# Designing an antibody against a beetle lectin-like protein

The target is the beta-galactoside-binding lectin-like protein of Onthophagus taurus.

Target sequence (residues named without a prefix): MTNNSSQFLYTPIWGSKFKVRGIPDKDGTNIGINLIHHVSNQHIFHLNFHYTKNFIIFDTMDINNKWERQERAGDSPVRPGIEFEAEITCNKEEYILTINGTWTHKFKHRHNYLHADRLTIVANIVLLEVVPNVITPEPCSVQVSK

Starting antibody Fv (heavy chain H: and light chain L:, each numbered sequentially): VH: EVQLEQSGAELMKPGASVKISCKATGYDIDNYATEWIKQRPGHSLEWIGEIDAYFDKTYYNEKVKGKVTFTADASSNTAYMQLSSLTSEDSAVYYCARGGNDDEYWGQGTTLTVSS VL: DIELTQSPATLSVTPGDSVSLSCRASQSVNSMLHWYQQKSHESPRLLIKYASTRLSGIPSRFSGSGSGTDFTLSINSVETEDFGVYFCQQVRKRPYTFGGGTKLDIK

The predicted pose of the binder on its target:
């Protein structure tokens, strides 16, 4: 497999989000999007669109870089050759995946989300846009509401 | 509507083999792992293992290694668990369940009685 | 294997009482712990997933808390339909073991 990954800096705070917009390859089967701790390569959050079979896998790696419990969400709107937009929001308790503004799925944190410092996108996609969003809390405990 | 329907109760003799079915409706069994759980009368639940037909992987509790075999048939949307060399310790209710983080769905259970 | 110890084994209460059921893991399972209710002659029913997330249709009197090794299922103002056996299950590491159960009985 020679598909290249794309890697971006990611700042892991409450309210941070990123958007990925792209077109799944018609001849591919899946696309990976990960939030990782770059030093250990631990997957703090892993999702994989299995877009020929209409489901999405969510998982994590433990401290020994072993995959943990797969969670699956069906009825994914991601299809071969059709543009989609995925938005992943980091809240205190969970990540929220939103696809095309309407399909949603929540994924409770398994590991310290503050360790995620890289976003990677792996295989089988023509990337149209990647927008890492960052929200930095003020030291005086004033929060930017949105 | 998601539903798991299991085959009916079985009365078996020691040494025999039995195959319990779990038919899924409302979803494709290739899209979720199917888990199997044992419950002896008056005991807690025991995770036996799971089959993930999409990745062609099976996982068995070490305590049942060699006793149990999982298979799945995509054309009938049905998962199977075969128990071999039955003993009275295999008498239990066996459940199948859809694994994953969405909702969890359980079959109604299949009672297996092994007696001489 | 990760062992789950539930306590108490039996809890006798009057409807209207509030109760807490304990599940302790032999090693950390983070928040990857489920709570089930099983009534006589029925399949288990998932109440709480991942320590604290109540499933749709589960009454709000049920709540879960905890992380790591110590977990609690709370039932505020027990109702008559709540009697039965409650199991915890860890889902972090195979085999995905269950606790021994807590039987909730009418006093």
């Amino acid at each position: 497999m020679t598909n290249n990954s794309s890697q971006f800096l990611y700042t892991p705070i409450w309210g941070s989000k990123f958007k990925v917009r792209g077109i799944p390859d018609k001849d591919g089967t899946n696309i990976g999007i990960n939030l990782i701790h770059h030093v250990s390569n631990q997957h703090i959050f892993h999702l994989n669109f299995h877009y020929t079979k209409n489901f999405i896998i969510f998982d994590t790696m433990d401290i020994n870089n072993k995959w943990e419990r797969q969670e699956r969400a069906g009825d994914s709107p991601v299809r071969p050759g059709i543009e989609f937009e995925a938005e992943i929001t980091c809240n205190k308790e969970e990540y929220i995946l939103t696809i095309n503004g309407t399909w949603t799925h929540k994924f409770k944190h398994r590991h310290n989300y503050l360790h995620a410092d890289r976003l990677t996108i792996v295989a089988n996609i023509v990337l149209l846009e990647v927008v890492p969003n960052v929200i930095t809390p003020e030291p005086c405990s004033v929060q930017v509401s949105k | 509507e998601v539903q798991l329907e299991q085959s009916g109760a079985e009365l078996m003799k020691p040494g025999a083999s039995v195959k319990i079915s779990c038919k899924a409706t409302g979803y494709d069994i290739d899209n979720y792992a199917t888990e199997w759980i044992k419950q002896r009368p008056g005991h807690s639940l025991e995770w036996i293992g799971e089959i993930d037909a999409y990745f062609d992987k099976t996982y068995y509790n070490e305590k049942v290694k060699g006793k149990v075999t999982f298979t799945a048939d995509a054309s009938s949307n049905t998962a199977y668990m075969q128990l071999s060399s039955l003993t009275s310790e295999d008498s239990a209710v066996y459940y199948c369940a859809r694994g994953g983080n969405d909702d969890e769905y359980w079959g109604q259970g299949t009672t297996l009685t092994v007696s001489s | 294997d990760i062992e789950l110890t539930q306590s108490p084994a039996t809890l006798s209460v009057t409807p209207g009482d509030s109760v807490s059921l304990s599940c302790r893991a032999s090693q950390s399972v983070n928040s990857m712990l489920h709570w089930y209710q099983q009534k006589s002659h029925e399949s288990p029913r998932l109440l709480i997933k991942y320590a604290s997330t109540r499933l749709s249709g589960i009454p709000s009197r049920f709540s879960g808390s905890g992380s790591g090794t110590d977990f609690t299922l709370s039932i505020n103002s027990v109702e008559t339909e709540d009697f039965g056996v409650y199991f915890c299950q860890q889902v972090r590491k195979r085999p995905y073991t269950f606790g021994g159960g807590t039987k909730l009985d009418i006093k």

All structures and binding effects here are computed predictions that only experiments could confirm.

1. L:Y96 rests against target R69. Does replacing Y with V at position L:96 give a variant that outperforms the starting design? No, it is predicted to underperform, so the start remains the working design. Valine still touches R69, and H:E50 gains a salt bridge to it, but L:M32 loses its R69 contact and two hydrogen bonds to K108 disappear. The large ring may help seat the light chain.

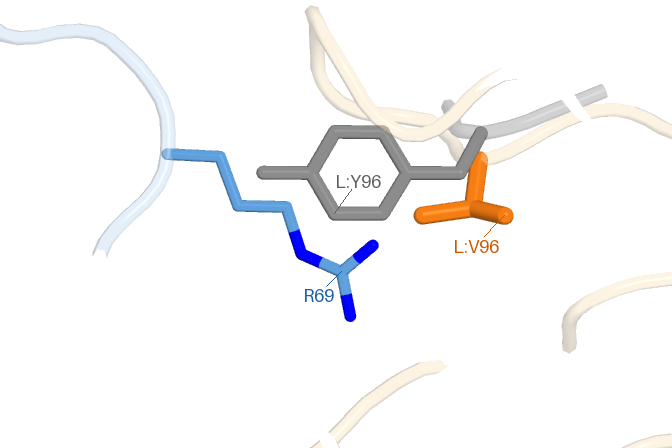
Y to V at position L:96 beside R69, with the old side chain gray, the new one orange and target residues blue. Only one of the repeated predictions is pictured each time, with dashes for its possible hydrogen bonds; the description keeps to bonds found in a majority of the models.

2. H:F55 lies against target H50 and I57. Is predicted binding increased, decreased or unchanged by F to Y at position H:55? Decreased. Tyrosine keeps both contacts and adds a hydrogen bond to H50, while H:Y32 loses its bond to the G74 backbone. The new bond may not repay the cost of fitting a hydroxyl into this partly hydrophobic patch.

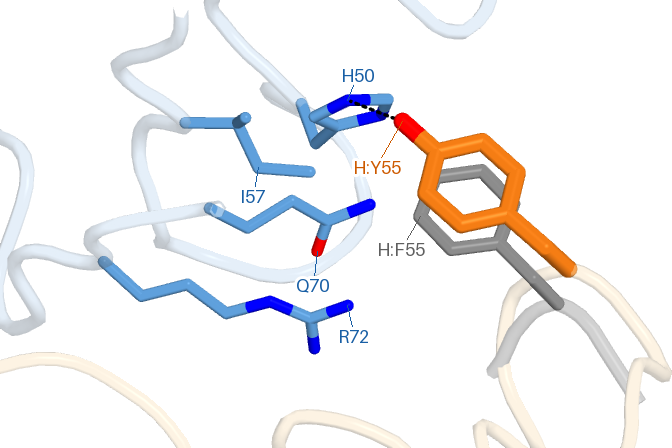
F to Y at position H:55, with target H50, I57, Q70 and R72.

3. H:D52 forms a salt bridge with R72. Is predicted binding up, down or flat after D to R at position H:52? Far down. The variant cannot be placed reliably on the target, so its contacts are unknown. A likely cause is that an attractive charge pair becomes two arginines that repel each other.

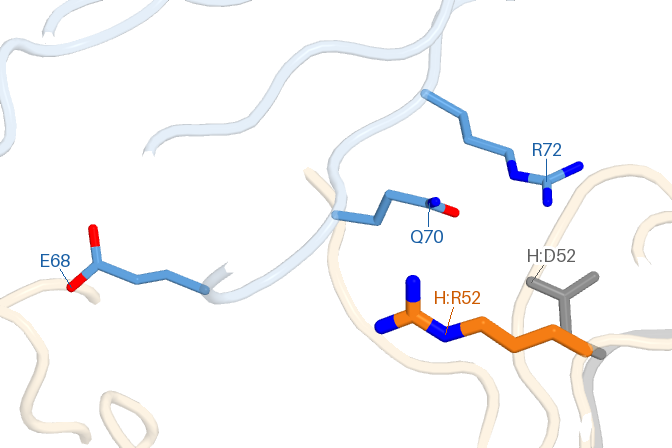
D to R at position H:52, with target E68, Q70 and R72.

4. L:V91 sits against R69. Does V to K at position L:91 beat the working design? No, its predicted binding is much worse. The model finds no trustworthy arrangement for the complex, but a long, positive lysine would plausibly both crowd and repel the target's arginine.

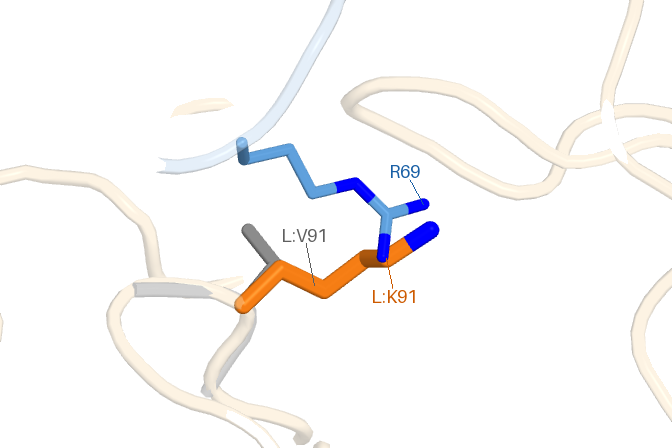
V to K at position L:91 near target R69, with the variant overlaid on the earlier design's pose.

5. L:S52 hydrogen-bonds to K108. Does S to V at position L:52 increase binding, decrease it or leave it unchanged? The prediction is a decrease. Valine has no hydroxyl and only grazes K108, and the backbone hydrogen bonds linking L:Y50 to K108 and H:Y32 to G74 also go. This lysine seems to prefer a small polar partner.

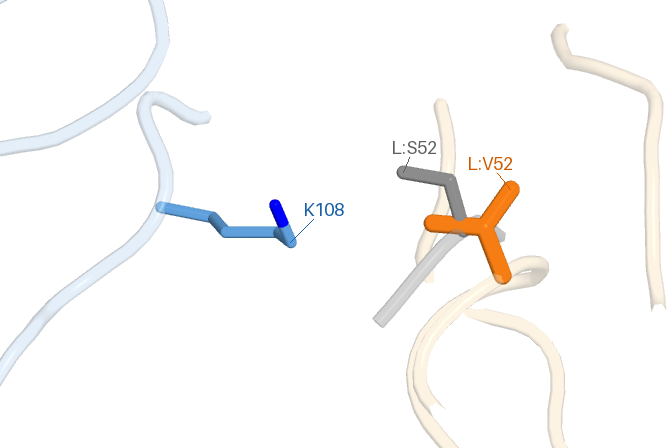
S to V at position L:52, with target K108.

6. H:D102 only brushes R72 and G74. Up, down or flat: where does modelled binding go after D to E at position H:102? Flat, so aspartate stays. Glutamate makes similarly faint contact with R72 and A73, suggesting that a longer reach with the same charge achieves little at this edge.

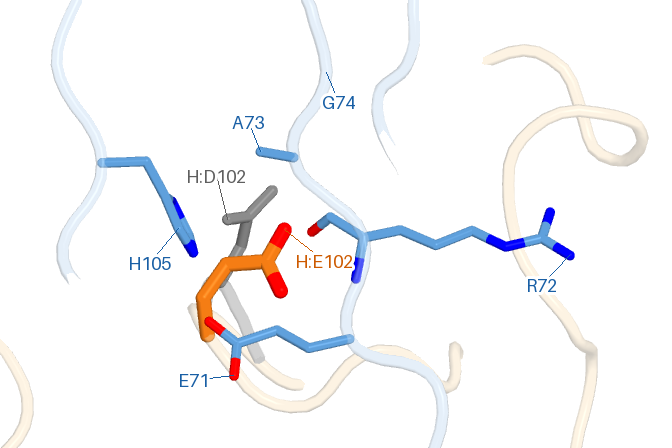
D to E at position H:102, with target R72, A73 and G74.

7. H:N31 touches target F55 and uses its backbone to hydrogen-bond to R72. Does N to D at position H:31 outperform the working design? No, they are predicted to perform alike, and the replacement is dropped. Aspartate keeps those contacts and forms a salt bridge with K53, but H:D30 loses its own bridge to that lysine. The H:Y54 contact with K53 and the H:Y32 bond to G74 also vanish, so gains and losses probably cancel.

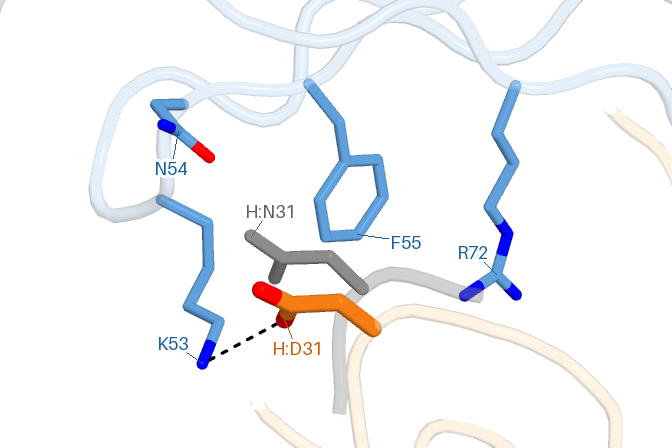
N to D at position H:31, with target K53, F55 and R72.

8. H:G100 skims the target from R69 to R72. Is binding increased, decreased or unchanged by G to D at position H:100? Decreased, the model predicts. Aspartate presses against Q70 and E71 and gains a backbone-to-backbone hydrogen bond with R72. However, H:D102 now also sits near E71, and repulsion among these acids probably outweighs the added contact.

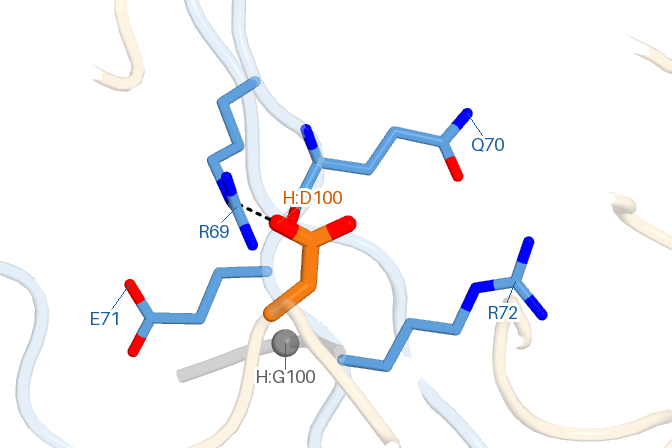
G to D at position H:100, with target R69 through R72.

9. H:N31 still contacts target F55 and R72. Does predicted binding go up, go down or stay flat with N to Q at position H:31? Up, and this variant becomes the working design. Glutamine preserves both contacts and adds a hydrogen bond to the K53 backbone. Its longer, neutral side chain appears to reach a new partner without competing with its neighbors as aspartate does.

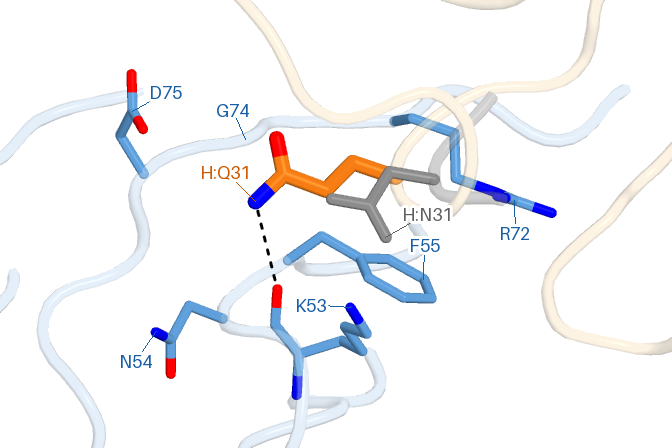
N to Q at position H:31, with target K53, F55 and R72.

10. L:M32 lies against R69 and R110. Does the variant with M to F at position L:32 outperform the working design? Yes, it is predicted to bind better and is carried forward. Phenylalanine touches both arginines and also E68. Nearby, L:Y50 takes over packing against R69 from L:Y96 and gives up its backbone bond to K108. A flat, rigid ring may support these long target side chains better than flexible methionine.

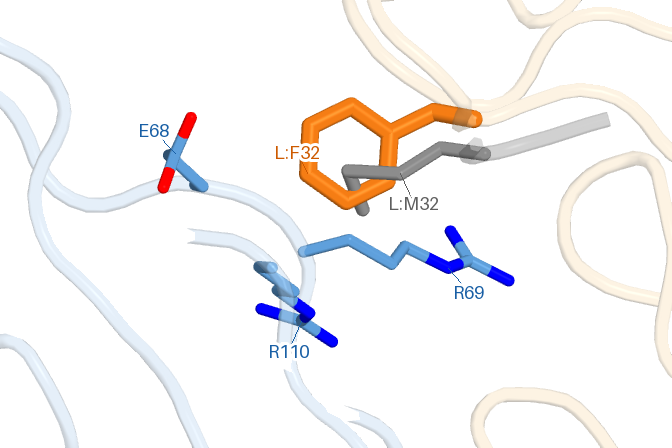
M to F at position L:32, with target E68, R69 and R110.

11. H:G100 still makes only glancing contact with R69 through R72. Does G to N at position H:100 leave predicted binding increased, decreased or unchanged? Increased, so the replacement joins the working design. Asparagine settles against E71 and R72. It is about the size of aspartate, which suggests that filling this space helps provided no negative charge comes along.

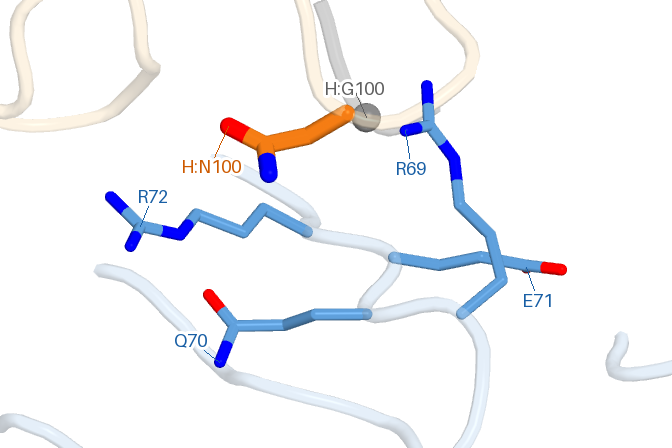
G to N at position H:100, with target R69 through R72.

12. H:N101 now both touches and hydrogen-bonds to E71. Is binding up, down or flat after N to S at position H:101? Flat in the prediction, so asparagine stays. Serine lets go of E71 and scarcely reaches R72, while H:D102 comes close to the like-charged E71. A new backbone bond between H:N100 and R72, plus contact between H:D102 and target H105, may compensate.

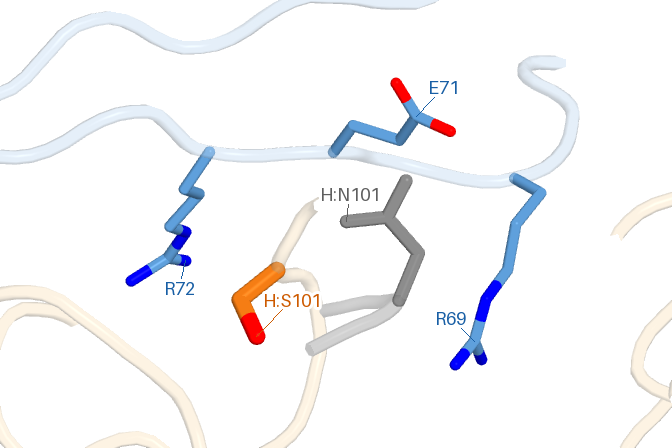
N to S at position H:101, with target R69, E71 and R72.

13. H:D102 makes only faint contact with R72. Does D to S at position H:102 improve on the working design? No, predicted binding is about the same, and the replacement is not kept. Serine has no lasting target contact. Elsewhere, H:F55 and H:N100 gain interactions with R72, while H:D28 and H:D30 each lose one with K53. Position H:102 again looks tolerant.

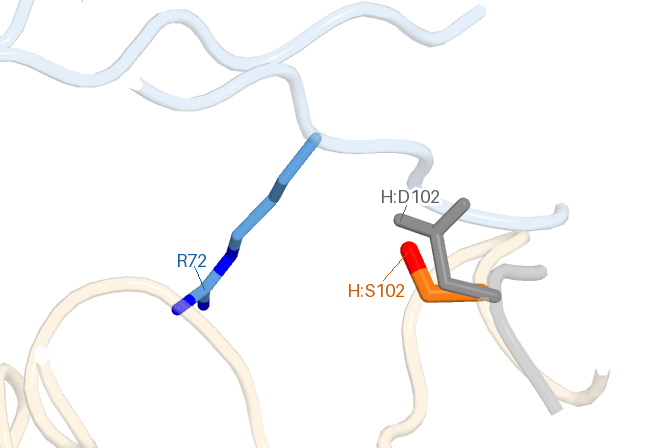
D to S at position H:102, with target R72.

14. L:N30 just grazes E68 in the working design. Is expected binding increased, decreased or unchanged by N to S at position L:30? Unchanged, and the working design stands. Serine finds no consistent partner, L:R92 gains a salt bridge to D62, and H:N100 loses contact with E71. The original side chain probably contributes little here.

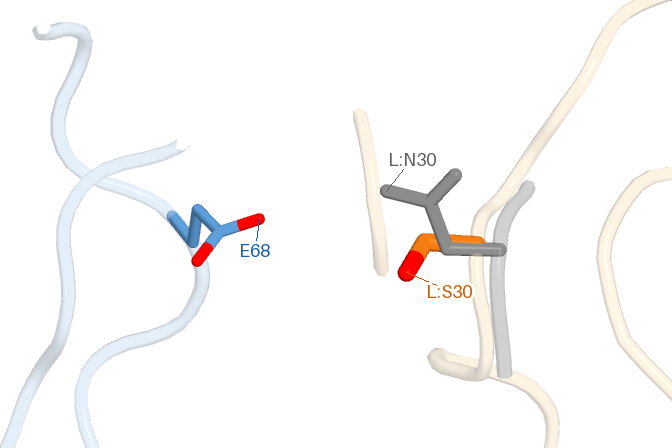
N to S at position L:30, with target E68.

15. L:F32 rests against E68, R69 and R110. Does F to Y at position L:32 outperform the working design? No, it is predicted to underperform by a wide margin. Tyrosine touches K108 and R110, hydrogen-bonding to R110 and the K108 backbone, but leaves E68 and R69. L:Y50 loses R69 too. The hydroxyl may favor a shifted fit whose new bonds cannot make up for that packing.

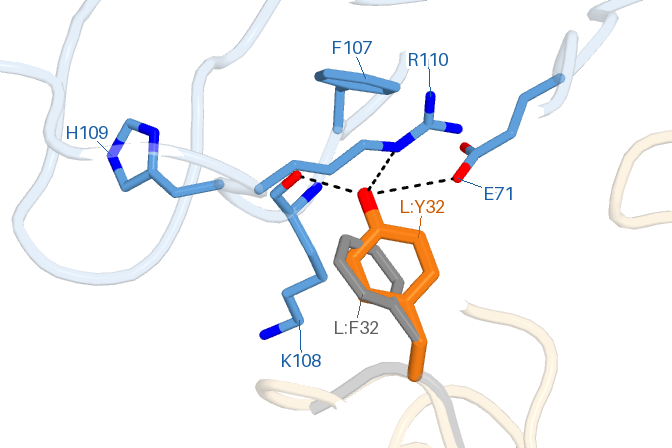
F to Y at position L:32, with target K108 and R110 and the earlier binder overlaid on the new pose.

The best design overall is variant 11, which combines N to Q at position H:31, M to F at position L:32 and G to N at position H:100. It is predicted to bind far better than the start, and its interface is modelled with confidence.

Final sequence: VH: EVQLEQSGAELMKPGASVKISCKATGYDIDQYATEWIKQRPGHSLEWIGEIDAYFDKTYYNEKVKGKVTFTADASSNTAYMQLSSLTSEDSAVYYCARGNNDDEYWGQGTTLTVSS VL: DIELTQSPATLSVTPGDSVSLSCRASQSVNSFLHWYQQKSHESPRLLIKYASTRLSGIPSRFSGSGSGTDFTLSINSVETEDFGVYFCQQVRKRPYTFGGGTKLDIK

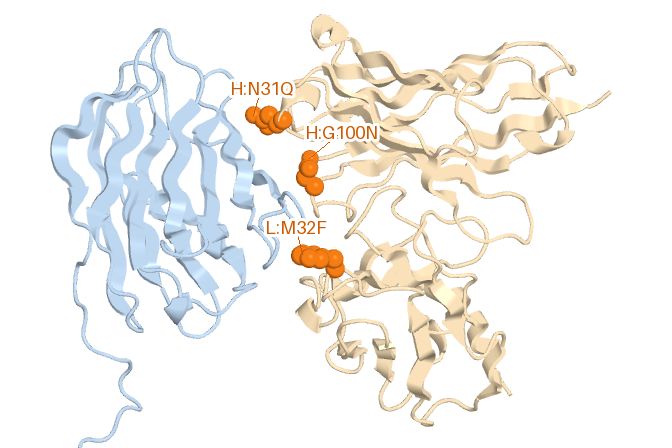
The final complex, with the target pale blue, the binder pale orange and side chains that differ from the start as orange spheres.

What does this target want from a binder? The predictions favor acids facing its basic residues: H:D28 and H:D30 at K53, H:E35 at R69 and H:D52 at R72, though only the last was tested by replacement. They favor aromatic packing from H:Y32, H:Y54 and L:Y50, with phenylalanine specifically at H:55, against H50 and I57, and at L:32, against E68, R69 and R110. Neutral amides suit two spots: glutamine at H:31 reaches the K53 backbone, and asparagine at H:100 fills the space beside E71 and R72. L:S52 offers K108 a small polar partner, while L:V91 and L:Y96 support R69.

The predictions argue against positive charge at H:52 or L:91, an acid at H:100, valine at L:52 or L:96, and tyrosine at H:55 or L:32, even though it adds hydrogen bonds. The replacements tried at H:101, H:102 and L:30 make little predicted difference.